Client: The target is a thiamine-binding protein domain-containing protein from Terriglobia, possibly one domain of a longer chain.

Target sequence: MVLELTIIPRGRDLSISSDIAGLVKIIEASGLDYRMTAFGTLVEGTWDQLMSLAKECHFEVRKKSERVLTMMRLDDYGERTGEIEGAVSRVEQKLGRAVKK

Starting binder sequence: NNEENEEIIERLEEEFEVARREYFFYYIEAYKAKKGGNPDKYSEASAEVKKAYREMDALLDEIERRRA

Modelled complex:
Amino acid sequence: MVLELTIIPRGRDLSISSDIAGLVKIIEASGLDYRMTAFGTLVEGTWDQLMSLAKECHFEVRKKSERVLTMMRLDDYGERTGEIEGAVSRVEQKLGRAVKK
Amino acid sequence: NNEENEEIIERLEEEFEVARREYFFYYIEAYKAKKGGNPDKYSEASAEVKKAYREMDALLDEIERRRA
């Protein structure tokens, strides 16, 4: 399944270098296939892998922010894999241009 | 009244989605610029990320206020 993940620290100045590197590092360390898109970070995995990753990312941001909005959209294709490219293509159709690369 | 308030909230949610797309667009630009060692592009993209972030945060505050 594919998770579209958005994590927004609320009510503080944003630290681009710290916040960008911190979350990407966690996602990379998970070993899951991922892509950054205009609609958020897409991650492919099992339910348990995705929920564990989202929890880790949320609480990492929560260390710096008293309030965090975490938005999740799950698309379950059953046992199929490699579905991130399809999700990127749907985003590109809405934007009318290529997003990745 | 509640119907007008719900219509306003729907418009604010649409504005939030536009700001979120801008946020991630420039987030990717900043990430690429940092990886490519381009400090001028990183600075420009980072300013746009912060602007979109402030818009998202303000819109979420207004939506919350109207739902209370």

The binding verdicts here are computed, read from interface scores on predicted structures; neither the structures nor the outcomes are measured.

Client: Take the starting binder as the incumbent, meaning the best design so far. Evaluate the effect of Y31F, in helix 1, on its affinity for the target.

Consultant: No discernible effect on predicted affinity, so the incumbent stays. Y31 rests against the target's V24 and M36; F31 keeps M36 but loses V24. The mutation removes a hydroxyl and leaves the aromatic ring, which probably explains why so little changes.

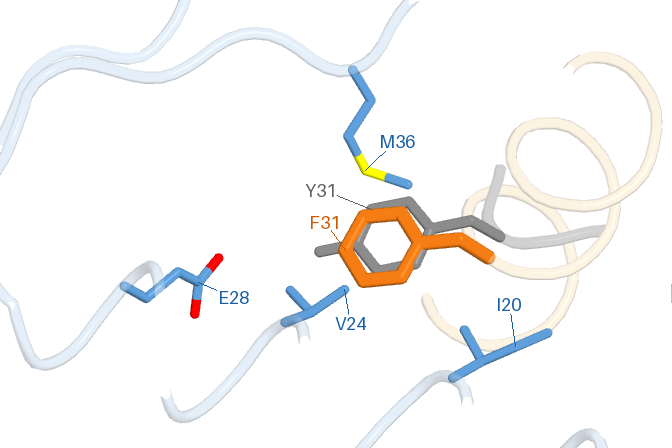
Close-up of Y31F, with the old side chain in gray, the new one in orange and the target's I20, V24, E28 and M36 in blue. In every panel, a dashed line is a polar contact in that particular model; the description keeps to bonds found in a majority of the models.

Client: I'd welcome your opinion on whether F24N/Y31F, both in helix 1, pushes the affinity up or down.

Consultant: Neither direction, by the prediction, and the incumbent is unchanged. F24 lies against the target's T6, A38 and G40. N24 touches only A38, but its side chain also hydrogen-bonds to that residue's backbone. F31 keeps both of Y31's contacts, V24 and M36. At position 24, a polar bond may be making up for lost nonpolar contact.

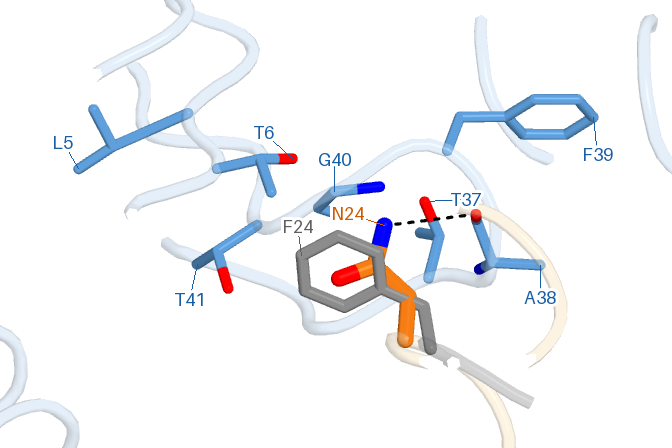
Close-up of F24N, with the target's T6, A38, F39 and G40 among the residues drawn.

Client: Is the effect of N2S, near the start of helix 1, positive, negative or null?

Consultant: Null, as predicted, so N2 stays. Neither N2 nor S2 has a lasting contact with the target, and one small polar residue replaces another. The model does lose a salt bridge elsewhere, between the binder's R20 and the target's E4. The unchanged outcome suggests that this charge pair isn't decisive.

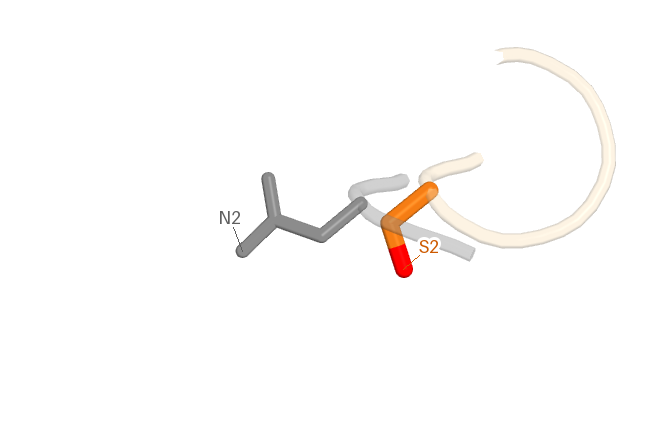
Close-up of N2S, where no target residue is close enough to be drawn.

Client: Does V49L, in helix 2, render the binder less effective at binding the target?

Consultant: No; it is predicted to be equally effective, and V49 is kept. Both V49 and the longer L49 sit against the target's I16, so one nonpolar contact replaces another. The binder's Y53 loses its contact with I8 in the new model, which may offset anything the larger side chain offers.

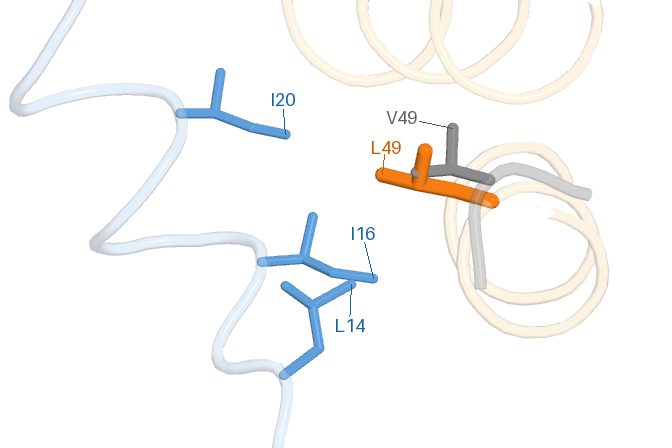
Close-up of V49L, with the target's L14, I16 and I20 drawn.

Client: Imagine a version that differs from the incumbent only by D57V, in helix 2. How would its affinity compare?

Consultant: Roughly unchanged, according to the prediction, so D57 remains. This is a drastic swap on paper. D57 forms a salt bridge with the target's R10, and its side chain hydrogen-bonds to the backbone of G11. V57 has no charge and only grazes I8 and R10. However, the binder's E64 now forms a salt bridge with R10, and Y27 gains a hydrogen bond to the backbone of I20. Those new contacts may compensate.

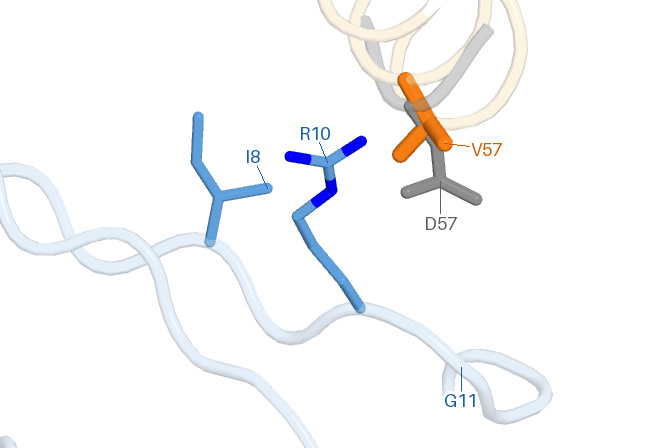
Close-up of D57V, with the target's I8, R10 and G11 drawn.

Client: Label the K50Y mutant, changed in helix 2, as gain, loss or neutral with respect to binding.

Consultant: Neutral, by the prediction; the incumbent keeps K50. The lysine lies along the target's I16, whereas Y50 contacts L14 instead. Elsewhere, Y27 gains a hydrogen bond to the backbone of I20 while Y31 loses M36. Either side chain can offer nonpolar surface here, which may be why the exchange comes out even.

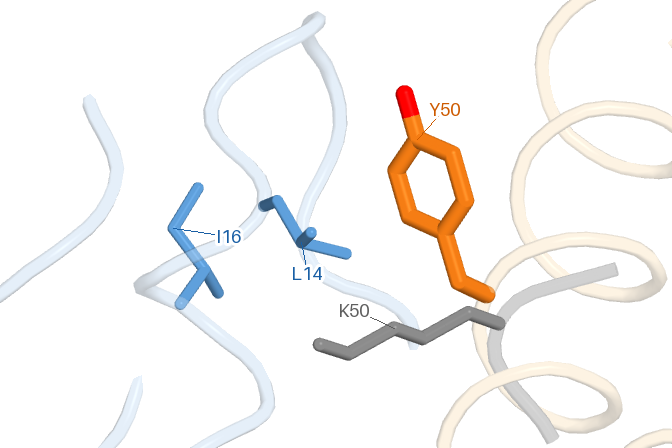
Close-up of K50Y, with the target's L14 and I16 drawn.

Client: Evaluate the effect of K32E, in helix 1, on affinity.

Consultant: No discernible effect is predicted, and K32 stays. The charge flips from positive to negative, but neither side chain holds a steady contact with the target. With no partner in reach, the sign of the charge probably matters little.

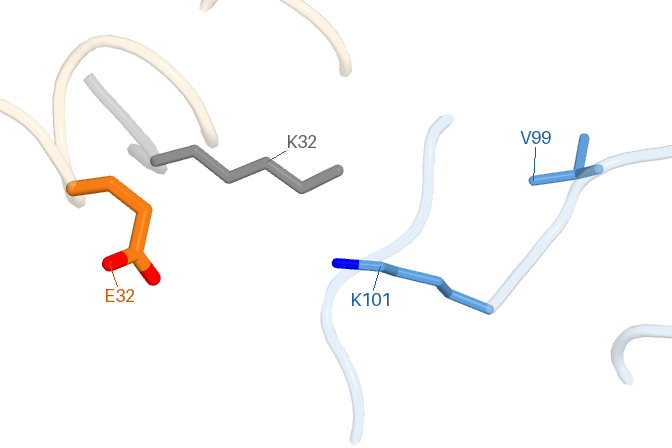
Close-up of K32E, with the target's V99 and K101 drawn.

Client: Does F25Y, also in helix 1, push the affinity up or down, in your opinion?

Consultant: Neither, it seems from the prediction, so F25 is retained. F25 only brushes the target's A38, and Y25 has no steady contact at all. There is little interaction to lose, so adding a hydroxyl at this spot is probably of small consequence.

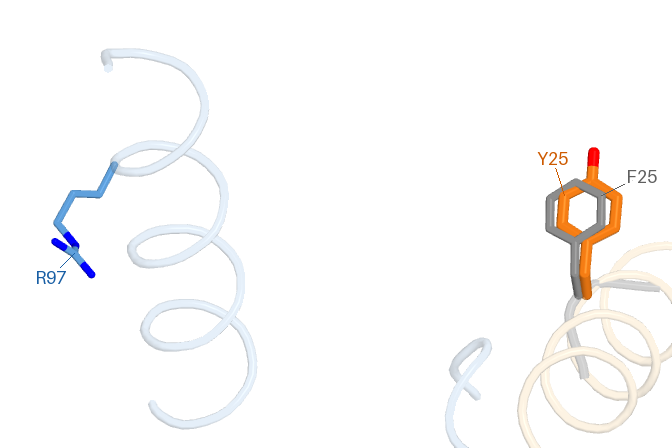
Close-up of F25Y, with the target's R97 drawn.

Client: Is the effect of M56L, in helix 2, positive, negative or null?

Consultant: Null, as modelled, and the incumbent stands. M56 makes slight contact with the target's I8, while L56 rests against it more firmly. At the same time, the binder's Y53 loses its own contact with I8. One nonpolar side chain seems to take over from another, leaving no net benefit.

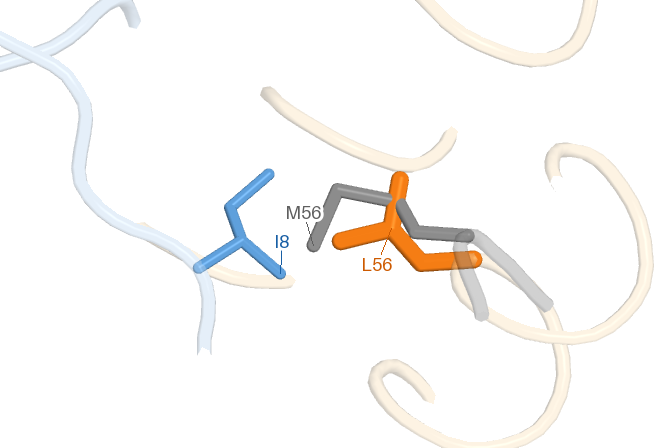
Close-up of M56L, with the target's I8 drawn.

Client: Does R21H, in helix 1, render the binder less effective?

Consultant: No; equally effective, on the prediction, so R21 is kept. R21 lies against the target's F39, and H21 touches both F39 and A38. The shorter aromatic side chain still covers this nonpolar spot, which fits the lack of change.

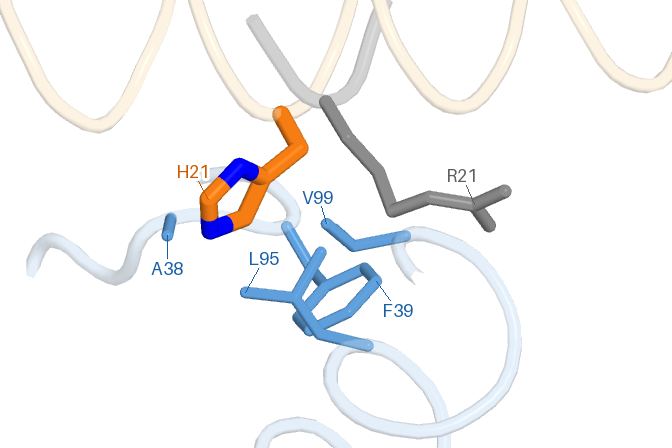
Close-up of R21H, with the target's A38, F39, L95 and V99 drawn.

Client: Imagine a version that differs from the incumbent only by F24N/Y53H, one mutation in each helix. How would its affinity compare?

Consultant: Much higher, by the prediction, and this mutant becomes the incumbent. N24 trades F24's contacts with the target's T6 and G40 for a hydrogen bond to the backbone of A38, which it still touches. H53 gives up I8 and a hydrogen bond to the backbone of R12, but keeps the one to P9's backbone, stays against P9 and L14, and adds D13.

Nearby, the binder's Y23 now reaches T6 and the backbone of I7. Smaller, more polar side chains may let the helices settle better, but the two mutations arrive together, so neither can claim the gain.

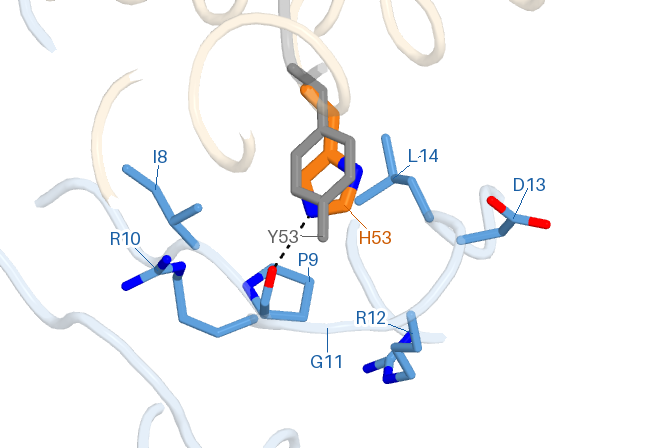
Close-up of Y53H, with the target's P9, R12, D13 and L14 among the residues drawn.

Client: On that new incumbent, label R20K/Y31F, both in helix 1, as gain, loss or neutral.

Consultant: Loss, by the prediction, so both residues stay as they were. R20 hydrogen-bonds to the target's T6 and to the backbone of F39; K20 keeps only the contacts with T6 and M71. Y31 now touches I20, A21, V24 and M36, and F31 retains just the last two. Lysine's simpler hydrogen-bonding group may be part of the problem, but this pair doesn't separate the two effects.

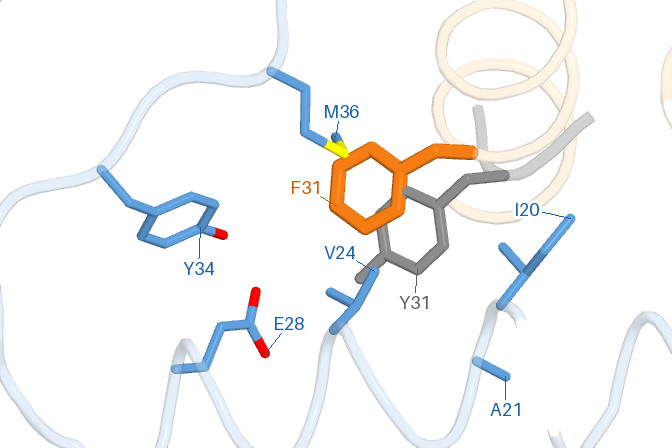
Close-up of Y31F, with the target's I20, A21, V24 and M36 among the residues drawn.

Client: Evaluate the effect of Y27V/S46D on affinity, with position 27 in helix 1 and 46 in helix 2.

Consultant: Predicted affinity decreases, and the incumbent is kept. Y27 hydrogen-bonds to the backbone of the target's D19 and lies against I20 and M36; V27 keeps only I20. D46 rests against I16, which S46 barely reaches. The binder's Y23 also loses T6 and the backbone of I7. Valine can't replace tyrosine's hydrogen bond, a plausible contributor, though S46D may share the blame.

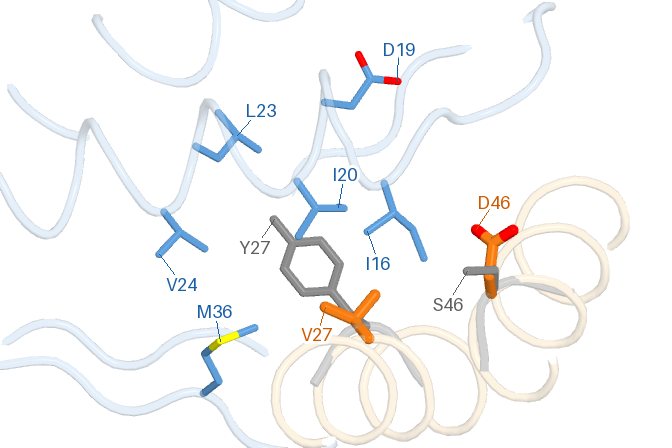
Close-up of Y27V/S46D, with the target's I16, D19, I20 and M36 among the residues drawn.

Client: Would Y27A/Y31G, both in helix 1, push the affinity up or down?

Consultant: Neither direction, says the prediction, and the incumbent is unchanged. That is surprising. A27 keeps only the target's I20, losing M36 and the hydrogen bond to D19's backbone, while G31 has no steady contact. The binder's V49 moves from I20 to I16, and Y42 loses I16. These contacts don't explain why so much can be removed without a predicted cost.

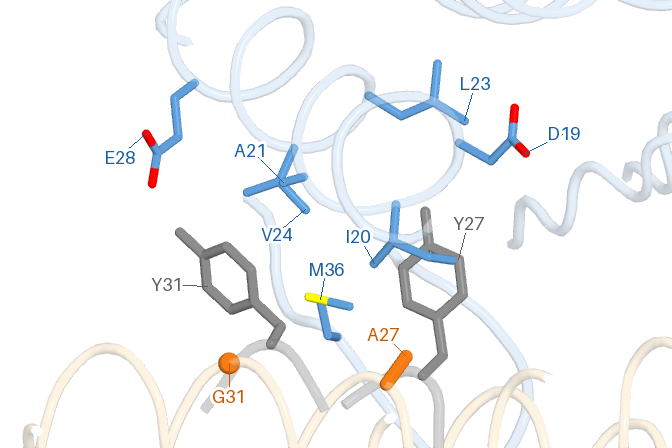
Close-up of Y27A/Y31G, with the target's D19, I20, V24 and M36 among the residues drawn.

Client: Is the effect of Y31F alone on this incumbent positive, negative or null?

Consultant: Negative, as predicted, so Y31 stays. F31 keeps the target's V24 and M36 but loses I20 and A21. On the starting binder the same mutation was neutral, so its effect seems to depend on the surrounding interface. The lost contacts are a tempting reason, but the neutral Y27A/Y31G result fits it poorly, so the cause remains open.

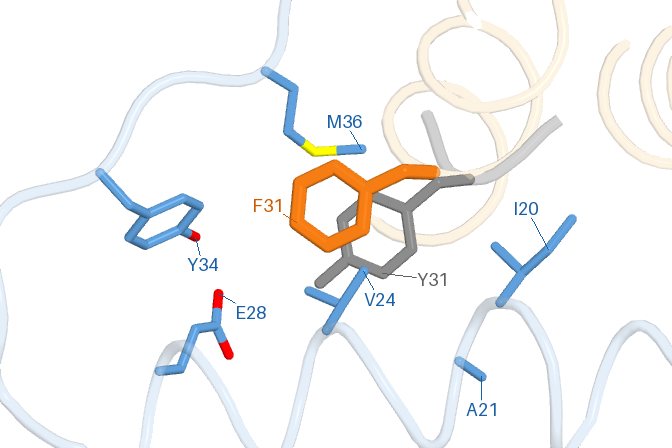
Close-up of Y31F on the later incumbent, with the target's I20, A21, V24 and M36 among the residues drawn.

Client: Does I28A, in helix 1, render the binder less effective?

Consultant: No, more effective, by the prediction, and A28 is carried forward. I28 touches the target's M36 and T37; A28 keeps only M36. Around it, the binder's R21 gains A38, and N24 gains F39 and G40 while losing its hydrogen bond to A38's backbone. The smaller side chain may leave room for its neighbours to sit closer.

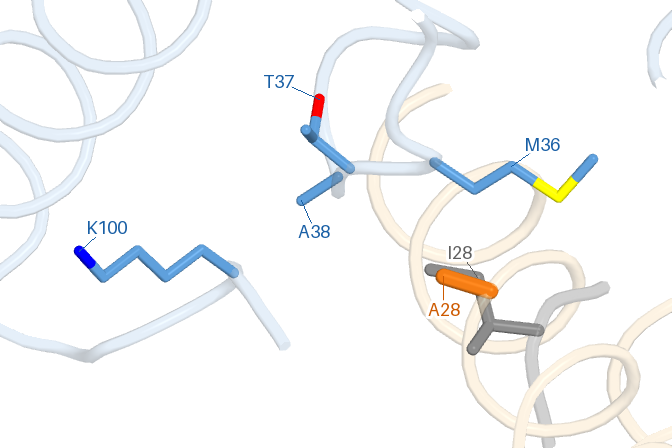
Close-up of I28A, with the target's M36, T37, A38 and K100 drawn.

Client: Imagine a version that differs from this incumbent only by A28V/D57E, one mutation in each helix. How would its affinity compare?

Consultant: Far lower, on the prediction, so the incumbent stays. V28 touches the target's M36 and regains T37. E57 keeps D57's salt bridge with R10 and its hydrogen bond to G11's backbone. Elsewhere, N24 loses F39, and Y27 loses D19 and its bond to I20's backbone. Added bulk at 28 may disturb those neighbours, but this mutant alone can't assign the loss.

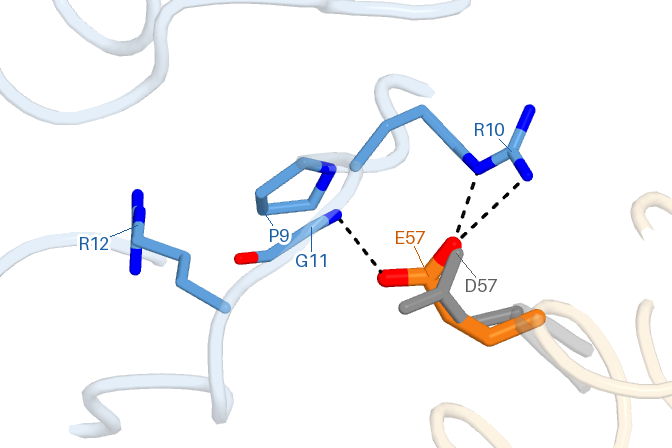
Close-up of D57E, with the target's P9, R10, G11 and R12 drawn.

Client: Then label D57E by itself as gain, loss or neutral.

Consultant: Neutral, by the prediction, and D57 is retained. E57 makes the same contacts with the target's R10 and G11, as expected when the acidic group is kept and the side chain is only slightly longer. That shifts suspicion for the previous loss onto A28V, or onto its combination with D57E.

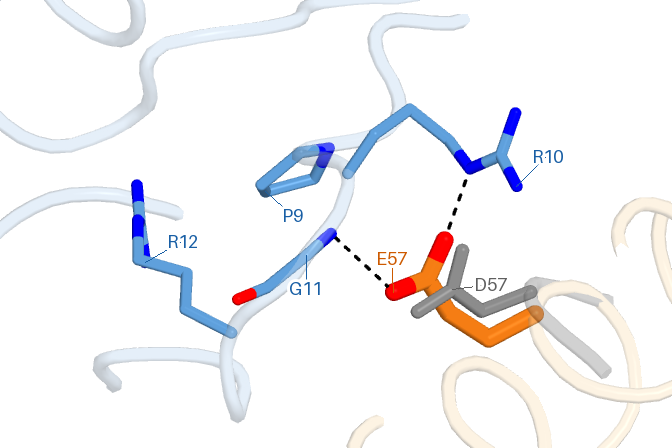
Close-up of D57E on its own, with the target's P9, R10, G11 and R12 drawn.

Client: Evaluate the effect of R21M/K34Y, both in helix 1, on affinity.

Consultant: Predicted affinity decreases, so the incumbent is kept. R21 lies against the target's A38, F39 and L95; M21 only skims the first two. Neither K34 nor Y34 has a steady contact. The shorter reach and lost charge at 21 may hurt, though K34Y can't be cleared without a separate test.

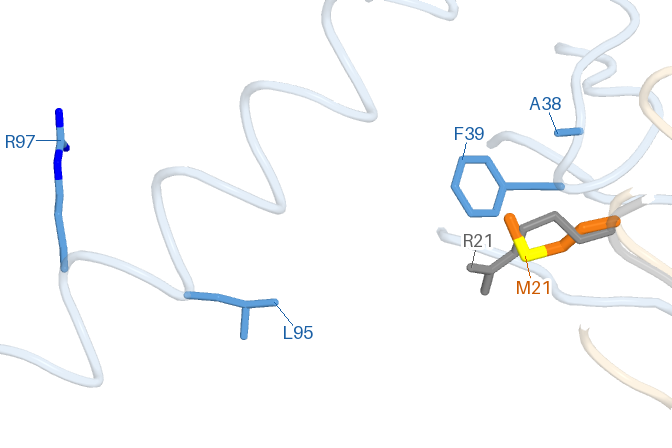
Close-up of R21M, with the target's A38, F39, L95 and R97 drawn.

Client: Which design finishes as the overall best?

Consultant: The one carrying F24N/I28A/Y53H, predicted to bind far better than the starting binder.

Final binder sequence: NNEENEEIIERLEEEFEVARREYNFYYAEAYKAKKGGNPDKYSEASAEVKKAHREMDALLDEIERRRA

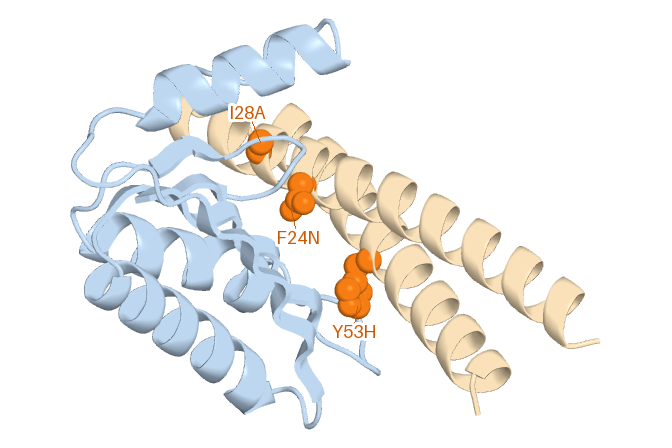
The whole final complex, with the target in pale blue, the binder in pale orange and the side chains that differ from the start as orange spheres.

Client: What does this target want from a binder, then?

Consultant: The predictions favor two helices with different jobs. On helix 1, position 28 should be small: alanine beats isoleucine, and returning to valine alongside D57E is sharply worse. Asparagine suits position 24, beside the target's T6 and A38 to G40, but its large gain came together with Y53H. Histidine at 53, near P9, D13 and L14, carries the same caveat.

Keep Y31 in the improved design, since phenylalanine alone is predicted to weaken it. Y27 is a sensible choice against D19, I20 and M36, but the evidence is mixed: Y27V/S46D loses, while Y27A/Y31G doesn't. For R20 and R21, keep arginine as the cautious choice. The losses with R20K and R21M came in pairs, and R21H was neutral on the starting binder.

On helix 2, an acid at 57 matches the target's R10, and aspartate and glutamate serve equally well. Even valine was tolerated at the start, so that charge is helpful chemistry rather than a proven need. Nonpolar surface at 49, 50 and 56 suits L14, I16 and I8, with several side chains predicted to be equivalent. F16 and L60 also cover nonpolar target residues in the final model, but neither was varied.

Above all, avoid bulk at 28, and don't expect much from positions without steady contact, such as 2 and 32. Retest mutations when the background changes, because Y31F shows that a neutral verdict may not carry over.